Antibody Recognition of a Plug Domain from Sphingobacterium

The target is a TonB-dependent receptor plug domain-containing protein from unclassified Sphingobacterium, and the sequence shown may be only one domain of it. Plug domains sit inside the barrel of outer-membrane receptors that import nutrients. The binder is an antibody Fv, its heavy and light chains marked H: and L:, numbered sequentially along each chain. Structures and binding effects alike were computed here, not measured in an experiment.

Target sequence: MKELLIAGTIVDKNREPISNVSVYIKDKPSVGTSTSQAGKFSIRANYGDKIVFSYVGYNAVEHLAVETNDQLRISLMDNSTTMDEVMVVGLGNVQRKISWCHIQTEQW

Starting design: VH: EVQLVESGGGLVQPGGSLRLSCAASGFTFSSYPMHWVRQAPGKGLEWVAYINPELGVTYYADSVKGRFTISADTSKNTAYLQMNSLRAEDTAVYYCARDKGEETVFPTGMGYWGQGTLVTVSS VL: DIQMTQSPSSLSASVGDRVTITCRASQSIGKELAWYQQKPGKAPKLLIYSADTLESGVPSRFSGSRSGTDFTLTISSLQPEDFATYYCQQDDSRPLTFGQGTKVEIK

The predicted pose of the binder on its target:
Amino acid sequence: MKELLIAGTIVDKNREPISNVSVYIKDKPSVGTSTSQAGKFSIRANYGDKIVFSYVGYNAVEHLAVETNDQLRISLMDNSTTMDEVMVVGLGNVQRKISWCHIQTEQW
Amino acid sequence: EVQLVESGGGLVQPGGSLRLSCAASGFTFSSYPMHWVRQAPGKGLEWVAYINPELGVTYYADSVKGRFTISADTSKNTAYLQMNSLRAEDTAVYYCARDKGEETVFPTGMGYWGQGTLVTVSS
Amino acid sequence: DIQMTQSPSSLSASVGDRVTITCRASQSIGKELAWYQQKPGKAPKLLIYSADTLESGVPSRFSGSRSGTDFTLTISSLQPEDFATYYCQQDDSRPLTFGQGTKVEIK
């Protein structure tokens, strides 16, 4: 078993920490943790696991675990889009606006 | 008051070994990553090693990888640098330094430094 | 590895002068840059972290800024105690790397 430690900090677009972000292994959702008041997390993963960072109102991020890293830095981008569309996913409701879609878009 | 005190420097022959200690006080030792940084006489600063005592994670500069080992004893609030197979180019003042850790959102910079301990590797 | 190139290597200045030291990263490091001051025989002292945030207890005449991969330390009005060597250091990627230093001397 090639266990890696992945730890770090999760922030919003303004570099402000986000607490209570869900951090889990994609195919093993019972293996997970959440961020502290300072946005910190720590999770053990096997080489090749995908770690998911998820919080209500933000786009989820995946990180492929290929090496131990105690200073991983994750920025979550909110779900707000330029077109204000909606979809219910983990929030209790769904909406949209954005950015993208490609459209323009990445610069956000 | 945060204090870092290095000890264990001295004169050693090439190929020899030496262990440096960094005694820490005035803060929660396990909450802050620690660094060793060295400075050869008349030269600039060179990062050597890193440890996160809480998580047990370590990293090394390529110039010392395989020869130096950083460790920490949280019960003694002390970081160590075990230096083996020493070479003349390892001659330097060795500083321990505390990462900013919990003081910043992302760890950046080293806010507290010891006064250093001199290691001289000479035949 | 990320190389940090400081300029100038040394400079002479008078008390009251505005002093500017630059540091260029060989690739993007975001704002993950620190500035240190070191006097002879002493350990380095952190001045600026996160490119532009002043460390507690550091005089406000020190400031930092970033433009892309170019970073600047400015001393707005040089004081006698500011004659020292200054180093930048990136903290974005391991290994951590320092610039080669800039010696500020009295004219």

The site combines strand residues, among them L5, V11, K40 and R73, with loop residues such as R15, T68, D70 and Q71. Basic side chains (R15, K40, R73) lie near one prominent acid, D70, with apolar patches between them. In the starting model, CDR-H2 covered D70: H:Y50 and H:N52 hydrogen-bonded to it, H:V57 packed on it and on T68, and H:L55 packed on L5. From CDR-H3, H:F106 reached T9, V11, R15 and R73. In the light chain, L:E32 formed salt bridges with R15 and R73, and L:R94 formed one with D70. Each mutant below was built on the best design so far and compared with it.

1. For binding to the target, H:L55->S together with H:T108->P was predicted to be detrimental, and the starting design remained the best so far. H:L55, in CDR-H2, had packed on the target's L5, while H:T108, in CDR-H3, had made no steady contact. The mutant gave no reliable model of its new contacts. Serine is small and polar, so lost apolar packing on L5 may have contributed.

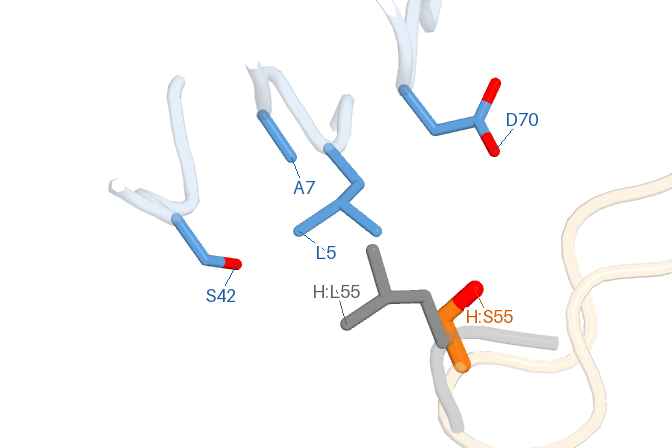
Gray marks the old side chain, orange the new one and blue the target in this close-up of H:L55->S, laid onto the earlier pose near L5, A7, S42 and D70. Only one of the repeated predictions is pictured each time, with dashes for its possible hydrogen bonds; only those that persist from model to model count as bonds in the text.

2. Provided H:Y50->F and H:Y59->W were present, the binder's hold on the target was predicted to loosen; neither replacement was kept. Both positions lie in CDR-H2. H:Y50 had hydrogen-bonded to the target's D70 and Q71, and the side chain of H:Y59 to the backbone of T68. The new contacts could not be modelled with confidence. Phenylalanine lacks tyrosine's hydroxyl, so the polar contacts at H:50 were probably lost, though the pair was not separated.

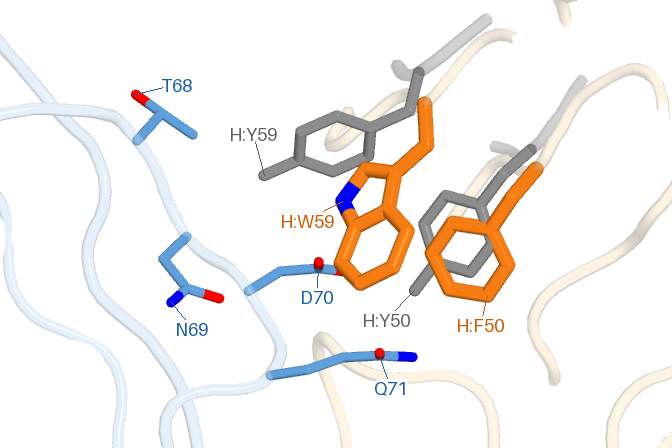
Close-up of H:Y50->F and H:Y59->W, laid onto the earlier pose beside target residues T68, N69, D70 and Q71.

3. With H:F106->M and H:P107->G in place, the binder was predicted to underperform the best design so far, which stayed unchanged. In CDR-H3, H:F106 had packed on the target's T9, V11, R15 and R73, while H:P107 had packed on Q71 and made a backbone hydrogen bond to R73. How the mutant sat on the site remained uncertain. Methionine is apolar but not aromatic, which suggests that the flat ring mattered here.

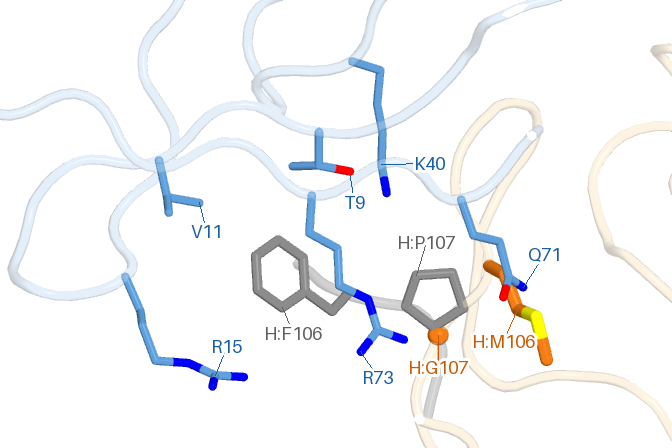
Close-up of H:F106->M and H:P107->G, laid onto the earlier pose around target residues T9, V11, R15, K40, Q71 and R73.

4. Following H:V57->G and H:T104->I, the complex with the target was computed to be less stable, so the best design so far stood. H:V57, in CDR-H2, had packed on the target's T68 and D70; H:T104, in CDR-H3, had only grazed K40. No dependable pose showed what replaced these contacts. Glycine has no side chain to pack with, a likely part of the loss.

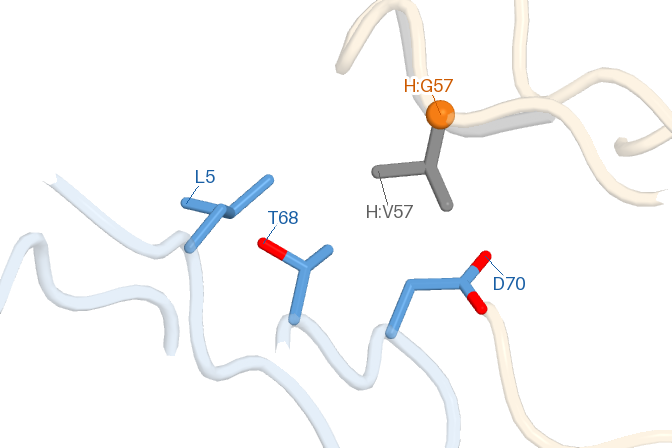
Close-up of H:V57->G, laid onto the earlier pose near target residues L5, T68 and D70.

5. In the presence of H:V57->R and H:F106->Q, predicted binding to the target appeared strongly diminished, and the mutant was set aside. The same two side chains had covered T68 and D70 from CDR-H2, and T9, V11, R15 and R73 from CDR-H3. The replacement contacts were not resolved. Glutamine is polar and non-aromatic, so it probably served the apolar part of this surface poorly; arginine's charge, opposite to that of D70, did not rescue the pair.

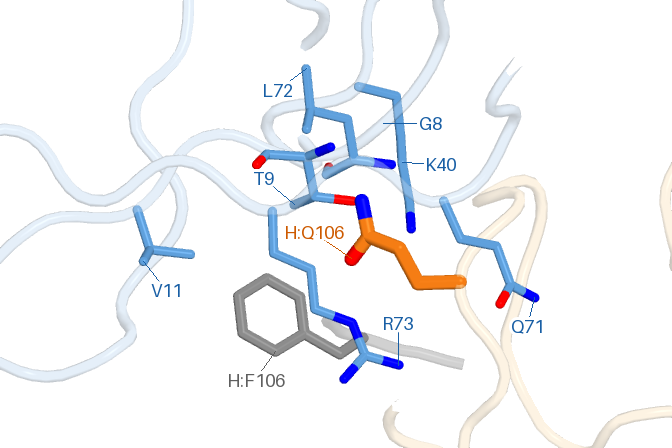
Close-up of H:F106->Q, laid onto the earlier pose near target residues G8, T9, V11, K40, Q71, L72 and R73.

6. For binding to the target, L:G30->F together with L:K31->W was predicted to be beneficial, and this mutant became the best design so far. In CDR-L1, L:G30 had made no steady contact and L:K31 had only skimmed R15. Now L:F30 packed on the target's R15 and S75, and L:W31 on R15. The pose shifted, adding a backbone hydrogen bond from L:S50 and a salt bridge from L:D52, both to R15. H:V105 lost its backbone hydrogen bonds to T9 and K40, and H:P107 its packing on Q71. Exchanging a lysine for aromatic surface beside the like-charged R15 plausibly helped.

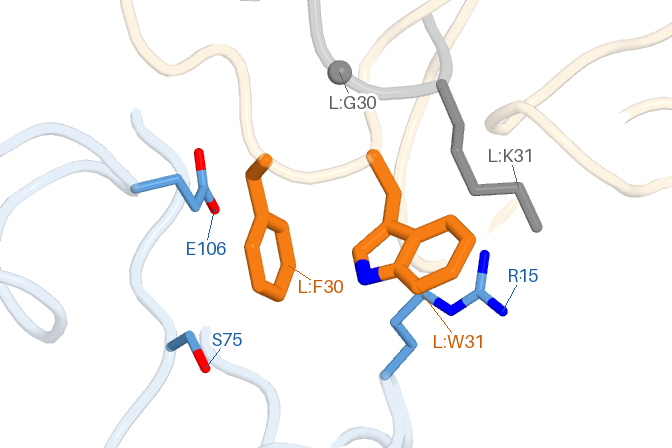
Close-up of L:G30->F and L:K31->W with target residues R15, S75 and E106.

7. Provided H:L55->I and L:D91->H were present, the binder's hold on the target was predicted to loosen greatly, and the previous mutant stayed the best so far. H:L55 packed on the target's L5. L:D91, in CDR-L3, held R73 through a backbone hydrogen bond and, by this stage, a salt bridge. The new arrangement could not be modelled reliably. Histidine lacks aspartate's negative charge, so a lost salt bridge is a reasonable suspect.

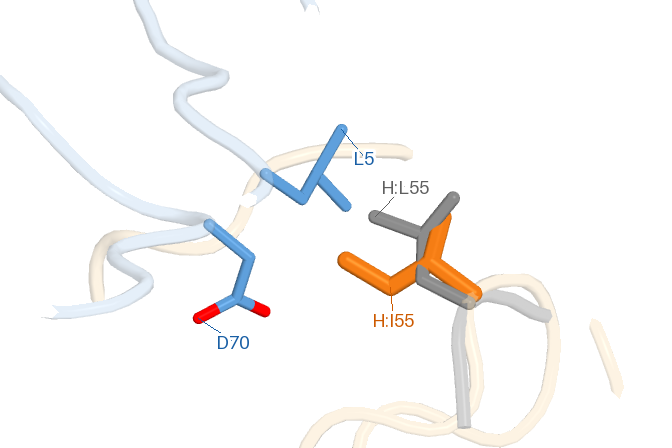
Close-up of H:L55->I, laid onto the earlier pose near target residues L5 and D70.

8. With H:E102->R and L:S50->Y in place, the binder was predicted to fall far short of the best design so far, which was retained. H:E102, in CDR-H3, had lightly touched the target's K40, and L:S50, in CDR-L2, had made a backbone hydrogen bond to R15. Neither new side chain had a trustworthy placement. Arginine would bring like charge towards K40, one possible cause.

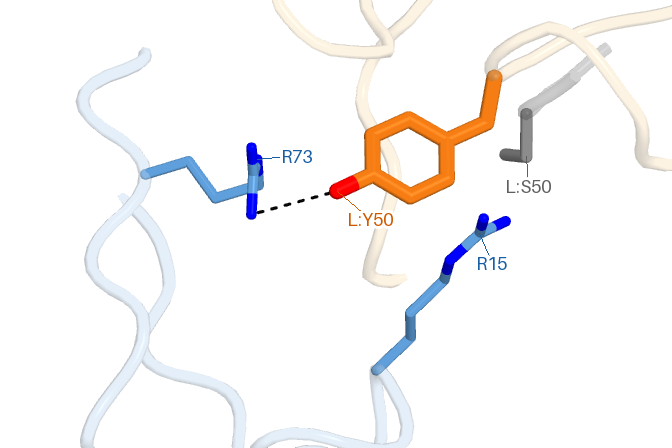
Close-up of L:S50->Y with target residues R15 and R73.

9. Following H:Y59->T and L:R94->K, the complex with the target was computed to be more stable, and both replacements were carried forward. H:T59 no longer made the side-chain hydrogen bond to the backbone of T68. In CDR-L3, L:R94's salt bridge with the target's D70 gave way to a hydrogen bond from L:K94 to Q71. The pose shifted, and H:E102 now packed on K40. These contacts do not clearly explain the gain, nor which replacement supplied it.

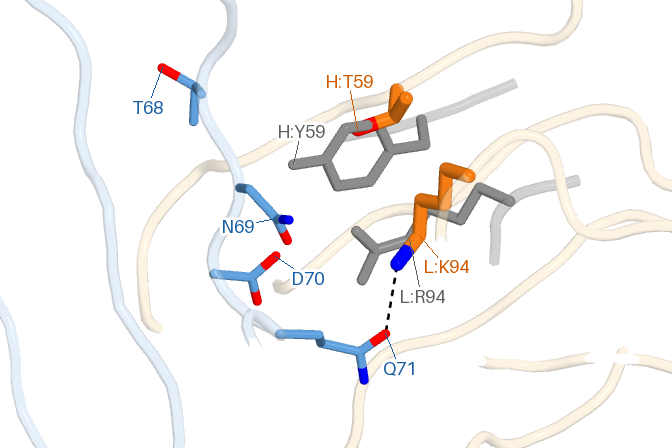
Close-up of L:R94->K and H:Y59->T with target residues T68, N69, D70 and Q71.

10. In the presence of H:V57->K and L:K94->G, predicted binding to the target appeared greatly diminished, and the best design so far was unchanged. H:V57 had packed on T68 and D70, and L:K94 had hydrogen-bonded to Q71. No firm picture of the altered interface emerged. Glycine cannot offer a side-chain hydrogen bond to Q71, which may explain part of the loss.

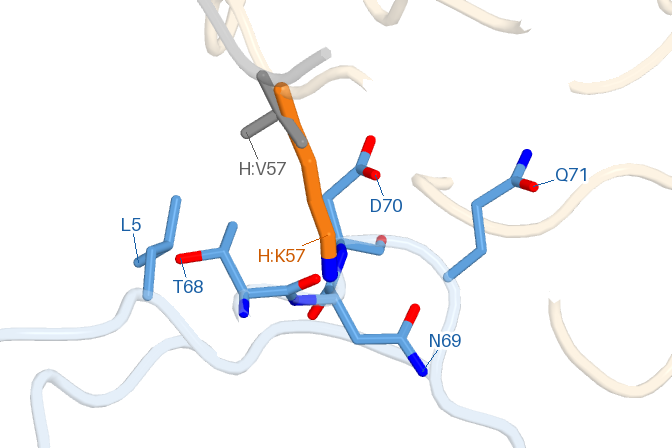
Close-up of H:V57->K, laid onto the earlier pose near target residues L5, T68, N69, D70 and Q71.

11. For binding to the target, L:W31->F together with L:E32->F was predicted to be detrimental, and neither was adopted. Both lie in CDR-L1. L:F31 still packed on the target's R15, and L:F32 still packed on R73, but without the salt bridge of L:E32. The pose shifted and L:F30 lost its packing on R15. The smaller ring at L:31 may have covered R15 less well.

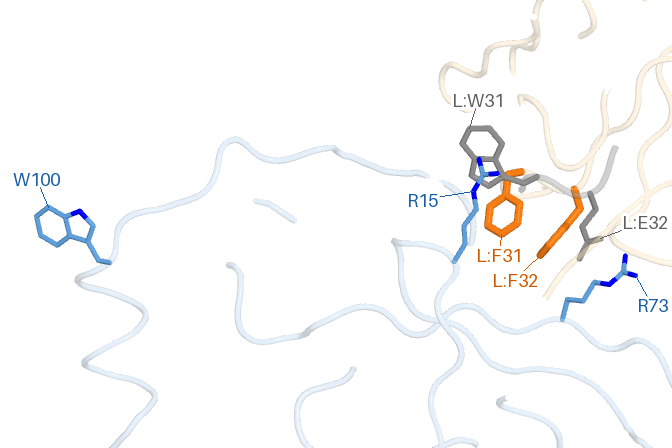
Close-up of L:E32->F and L:W31->F with target residues R15, R73 and W100.

12. Provided H:P107->G and L:F30->G were present, the binder's hold on the target was predicted to stay about the same, and the best design so far was kept. L:F30 had packed on the target's V11, R15 and S75; L:G30 made no steady contact. H:P107's backbone hydrogen bond to R73 faded to a slight touch. After a shift in pose, H:T108 hydrogen-bonded to R73 and packed on it, which perhaps offset the losses.

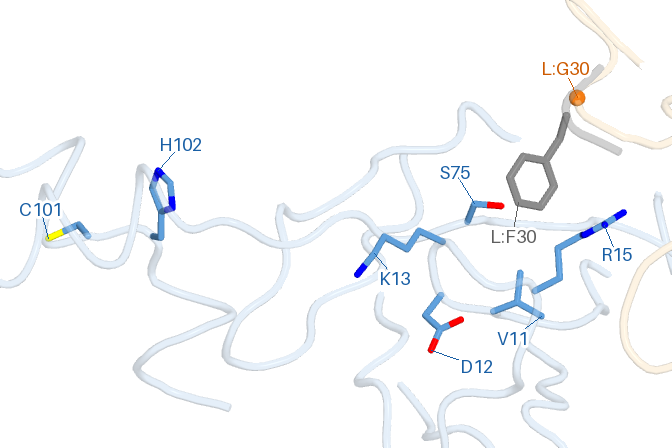
Close-up of L:F30->G with target residues V11, D12, K13, R15, S75, C101 and H102.

13. With H:V105->P and L:E32->Y in place, the binder was predicted to outperform the best design so far by a wide margin, and it took that place. H:V105, in CDR-H3, had packed on the target's P17; H:P105 made no steady contact. L:Y32 kept the packing on R73 but not the salt bridge of L:E32. The pose shifted, and H:P107 lost its backbone hydrogen bond to R73. The listed contacts mostly record losses, so the size of the gain remains unexplained.

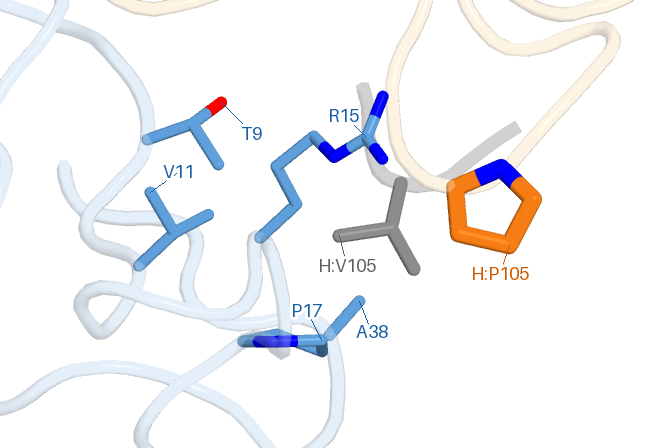
Close-up of H:V105->P with target residues T9, V11, R15, P17 and A38.

14. Following H:N52->P and L:D91->E, the complex with the target was computed to be far less stable, and the best design so far held its place. H:N52, in CDR-H2, had hydrogen-bonded to D70 and packed on it; L:D91 had held R73 by salt bridge and backbone hydrogen bond. The mutant's contacts could not be assigned. Proline has no polar side-chain group to replace asparagine's, a probable handicap beside D70.

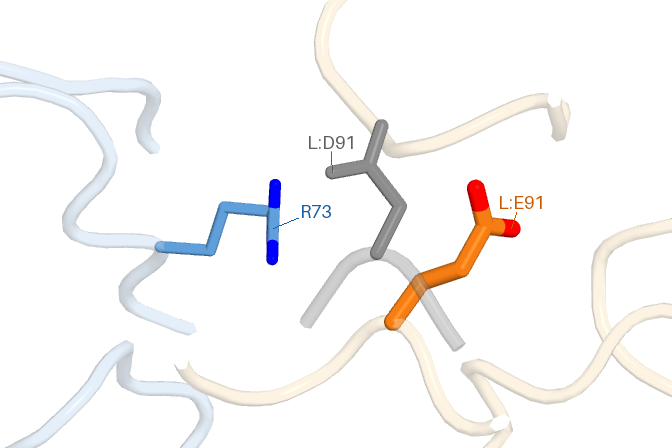
Close-up of L:D91->E with target residue R73.

15. In the presence of L:W31->Y and L:D91->S, predicted binding to the target appeared severely diminished, and neither replacement was retained. The binder settled in a different pose, where L:Y31 packed on the target's A38 instead of R15 and L:S91 made no steady contact. Serine is uncharged and cannot form a salt bridge with R73, a likely contributor.

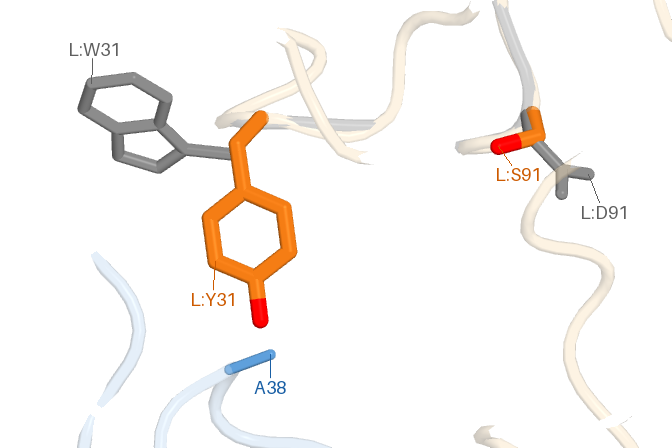
Close-up of L:W31->Y and L:D91->S, with the old binder laid onto the new pose near target residue A38.

16. For binding to the target, H:L55->K together with L:Y32->F was predicted to be highly detrimental, leaving the best design so far in place. By this stage H:L55 packed on D70, and L:Y32 on R73. The changed contacts were not modelled confidently. Lysine's charge is opposite to that of D70, so simple charge matching does not account for the result.

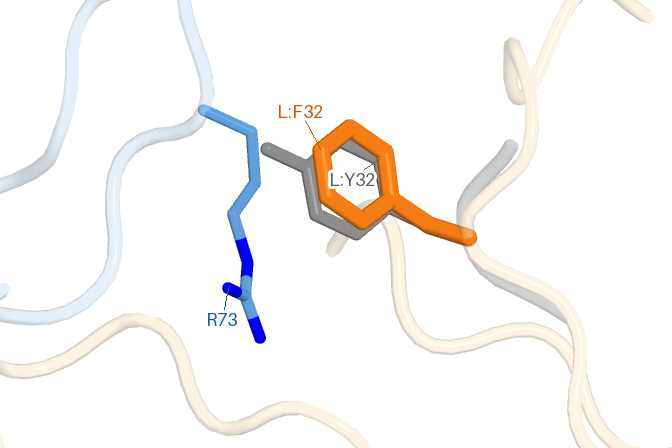
Close-up of L:Y32->F, laid onto the earlier pose near target residue R73.

17. Provided H:N52->T and L:F30->Y were present, the binder's hold on the target was predicted to loosen markedly, and the pair was not kept. H:T52 preserved the hydrogen bond to D70 but not the packing. The side chain of L:Y30 hydrogen-bonded to the backbone of D12 and still packed on R15 and S75, but no longer on V11 or K13. In a shifted pose, H:P105 packed on P17 and H:P107 regained a backbone hydrogen bond to R73, while H:L55 lost D70 and H:E102 lost its salt bridge with K40. That lost charge pairing may have outweighed the gains.

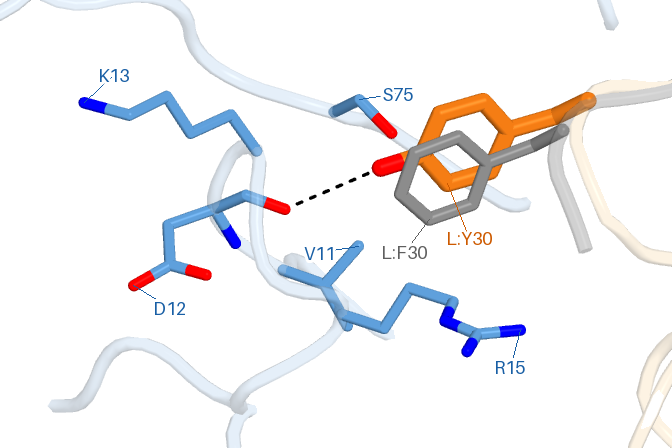
Close-up of L:F30->Y with target residues V11, D12, K13, R15 and S75.

18. With H:P107->Q and L:D91->E in place, the binder was predicted to underperform the best design so far by a wide margin, and it was not adopted. H:P107's faint touch on R73 disappeared. L:E91 kept the backbone hydrogen bond to R73 but lost the salt bridge. The pose shifted, with H:Y50 hydrogen-bonding to Q71 and H:P105 packing on P17. Glutamate has the same charge as aspartate but a longer side chain, so length may matter here.

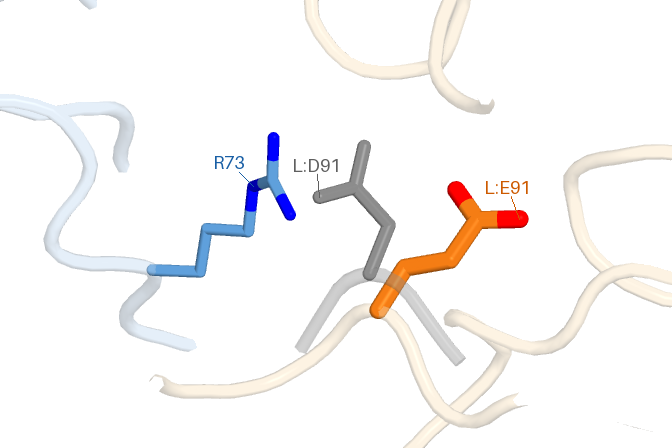
Close-up of L:D91->E with target residue R73.

The best design overall was therefore the mutant from paragraph 13, predicted to bind far better than the start. It carries H:Y59->T, H:V105->P, L:G30->F, L:K31->W, L:E32->Y and L:R94->K: VH: EVQLVESGGGLVQPGGSLRLSCAASGFTFSSYPMHWVRQAPGKGLEWVAYINPELGVTTYADSVKGRFTISADTSKNTAYLQMNSLRAEDTAVYYCARDKGEETPFPTGMGYWGQGTLVTVSS VL: DIQMTQSPSSLSASVGDRVTITCRASQSIFWYLAWYQQKPGKAPKLLIYSADTLESGVPSRFSGSRSGTDFTLTISSLQPEDFATYYCQQDDSKPLTFGQGTKVEIK

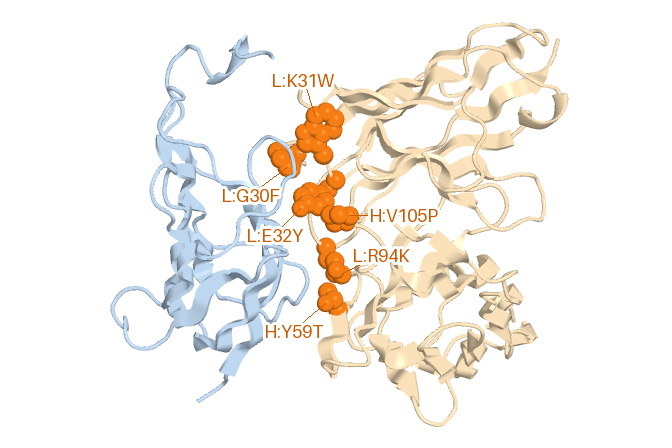
The whole final complex, with the target in pale blue, the binder in pale orange and the side chains that differ from the start as orange spheres.

What does this target want from a binder? Because replacements were always made in pairs, the lessons for single positions are tentative.

Around D70, the predictions favored tyrosine at H:50, asparagine at H:52 and compact apolar side chains at H:55 and H:57. Glycine, arginine and lysine at H:57 all appeared in weaker mutants, as did serine, isoleucine and lysine at H:55. Adding positive charge merely because D70 is acidic is therefore best avoided. H:59 tolerated threonine.

Against the basic residues, the predictions favored aspartate at L:91 for R73, aspartate at L:52 for R15 and glutamate at H:102 for K40. Histidine, serine and even glutamate at L:91 accompanied large predicted losses. Aromatic side chains complemented these charges: tryptophan at L:31 over R15, tyrosine at L:32 over R73 and phenylalanine at H:106 over V11 and R15. Phenylalanine at L:30 packed broadly, but its value is less certain, since glycine there, paired with H:P107->G, left predicted binding about the same.

Lysine at L:94, which hydrogen-bonds to Q71, looked better than glycine. Overall, the predictions favored pairing acids with the basic patch, covering it with aromatic rings and keeping a snug, largely uncharged CDR-H2 over D70.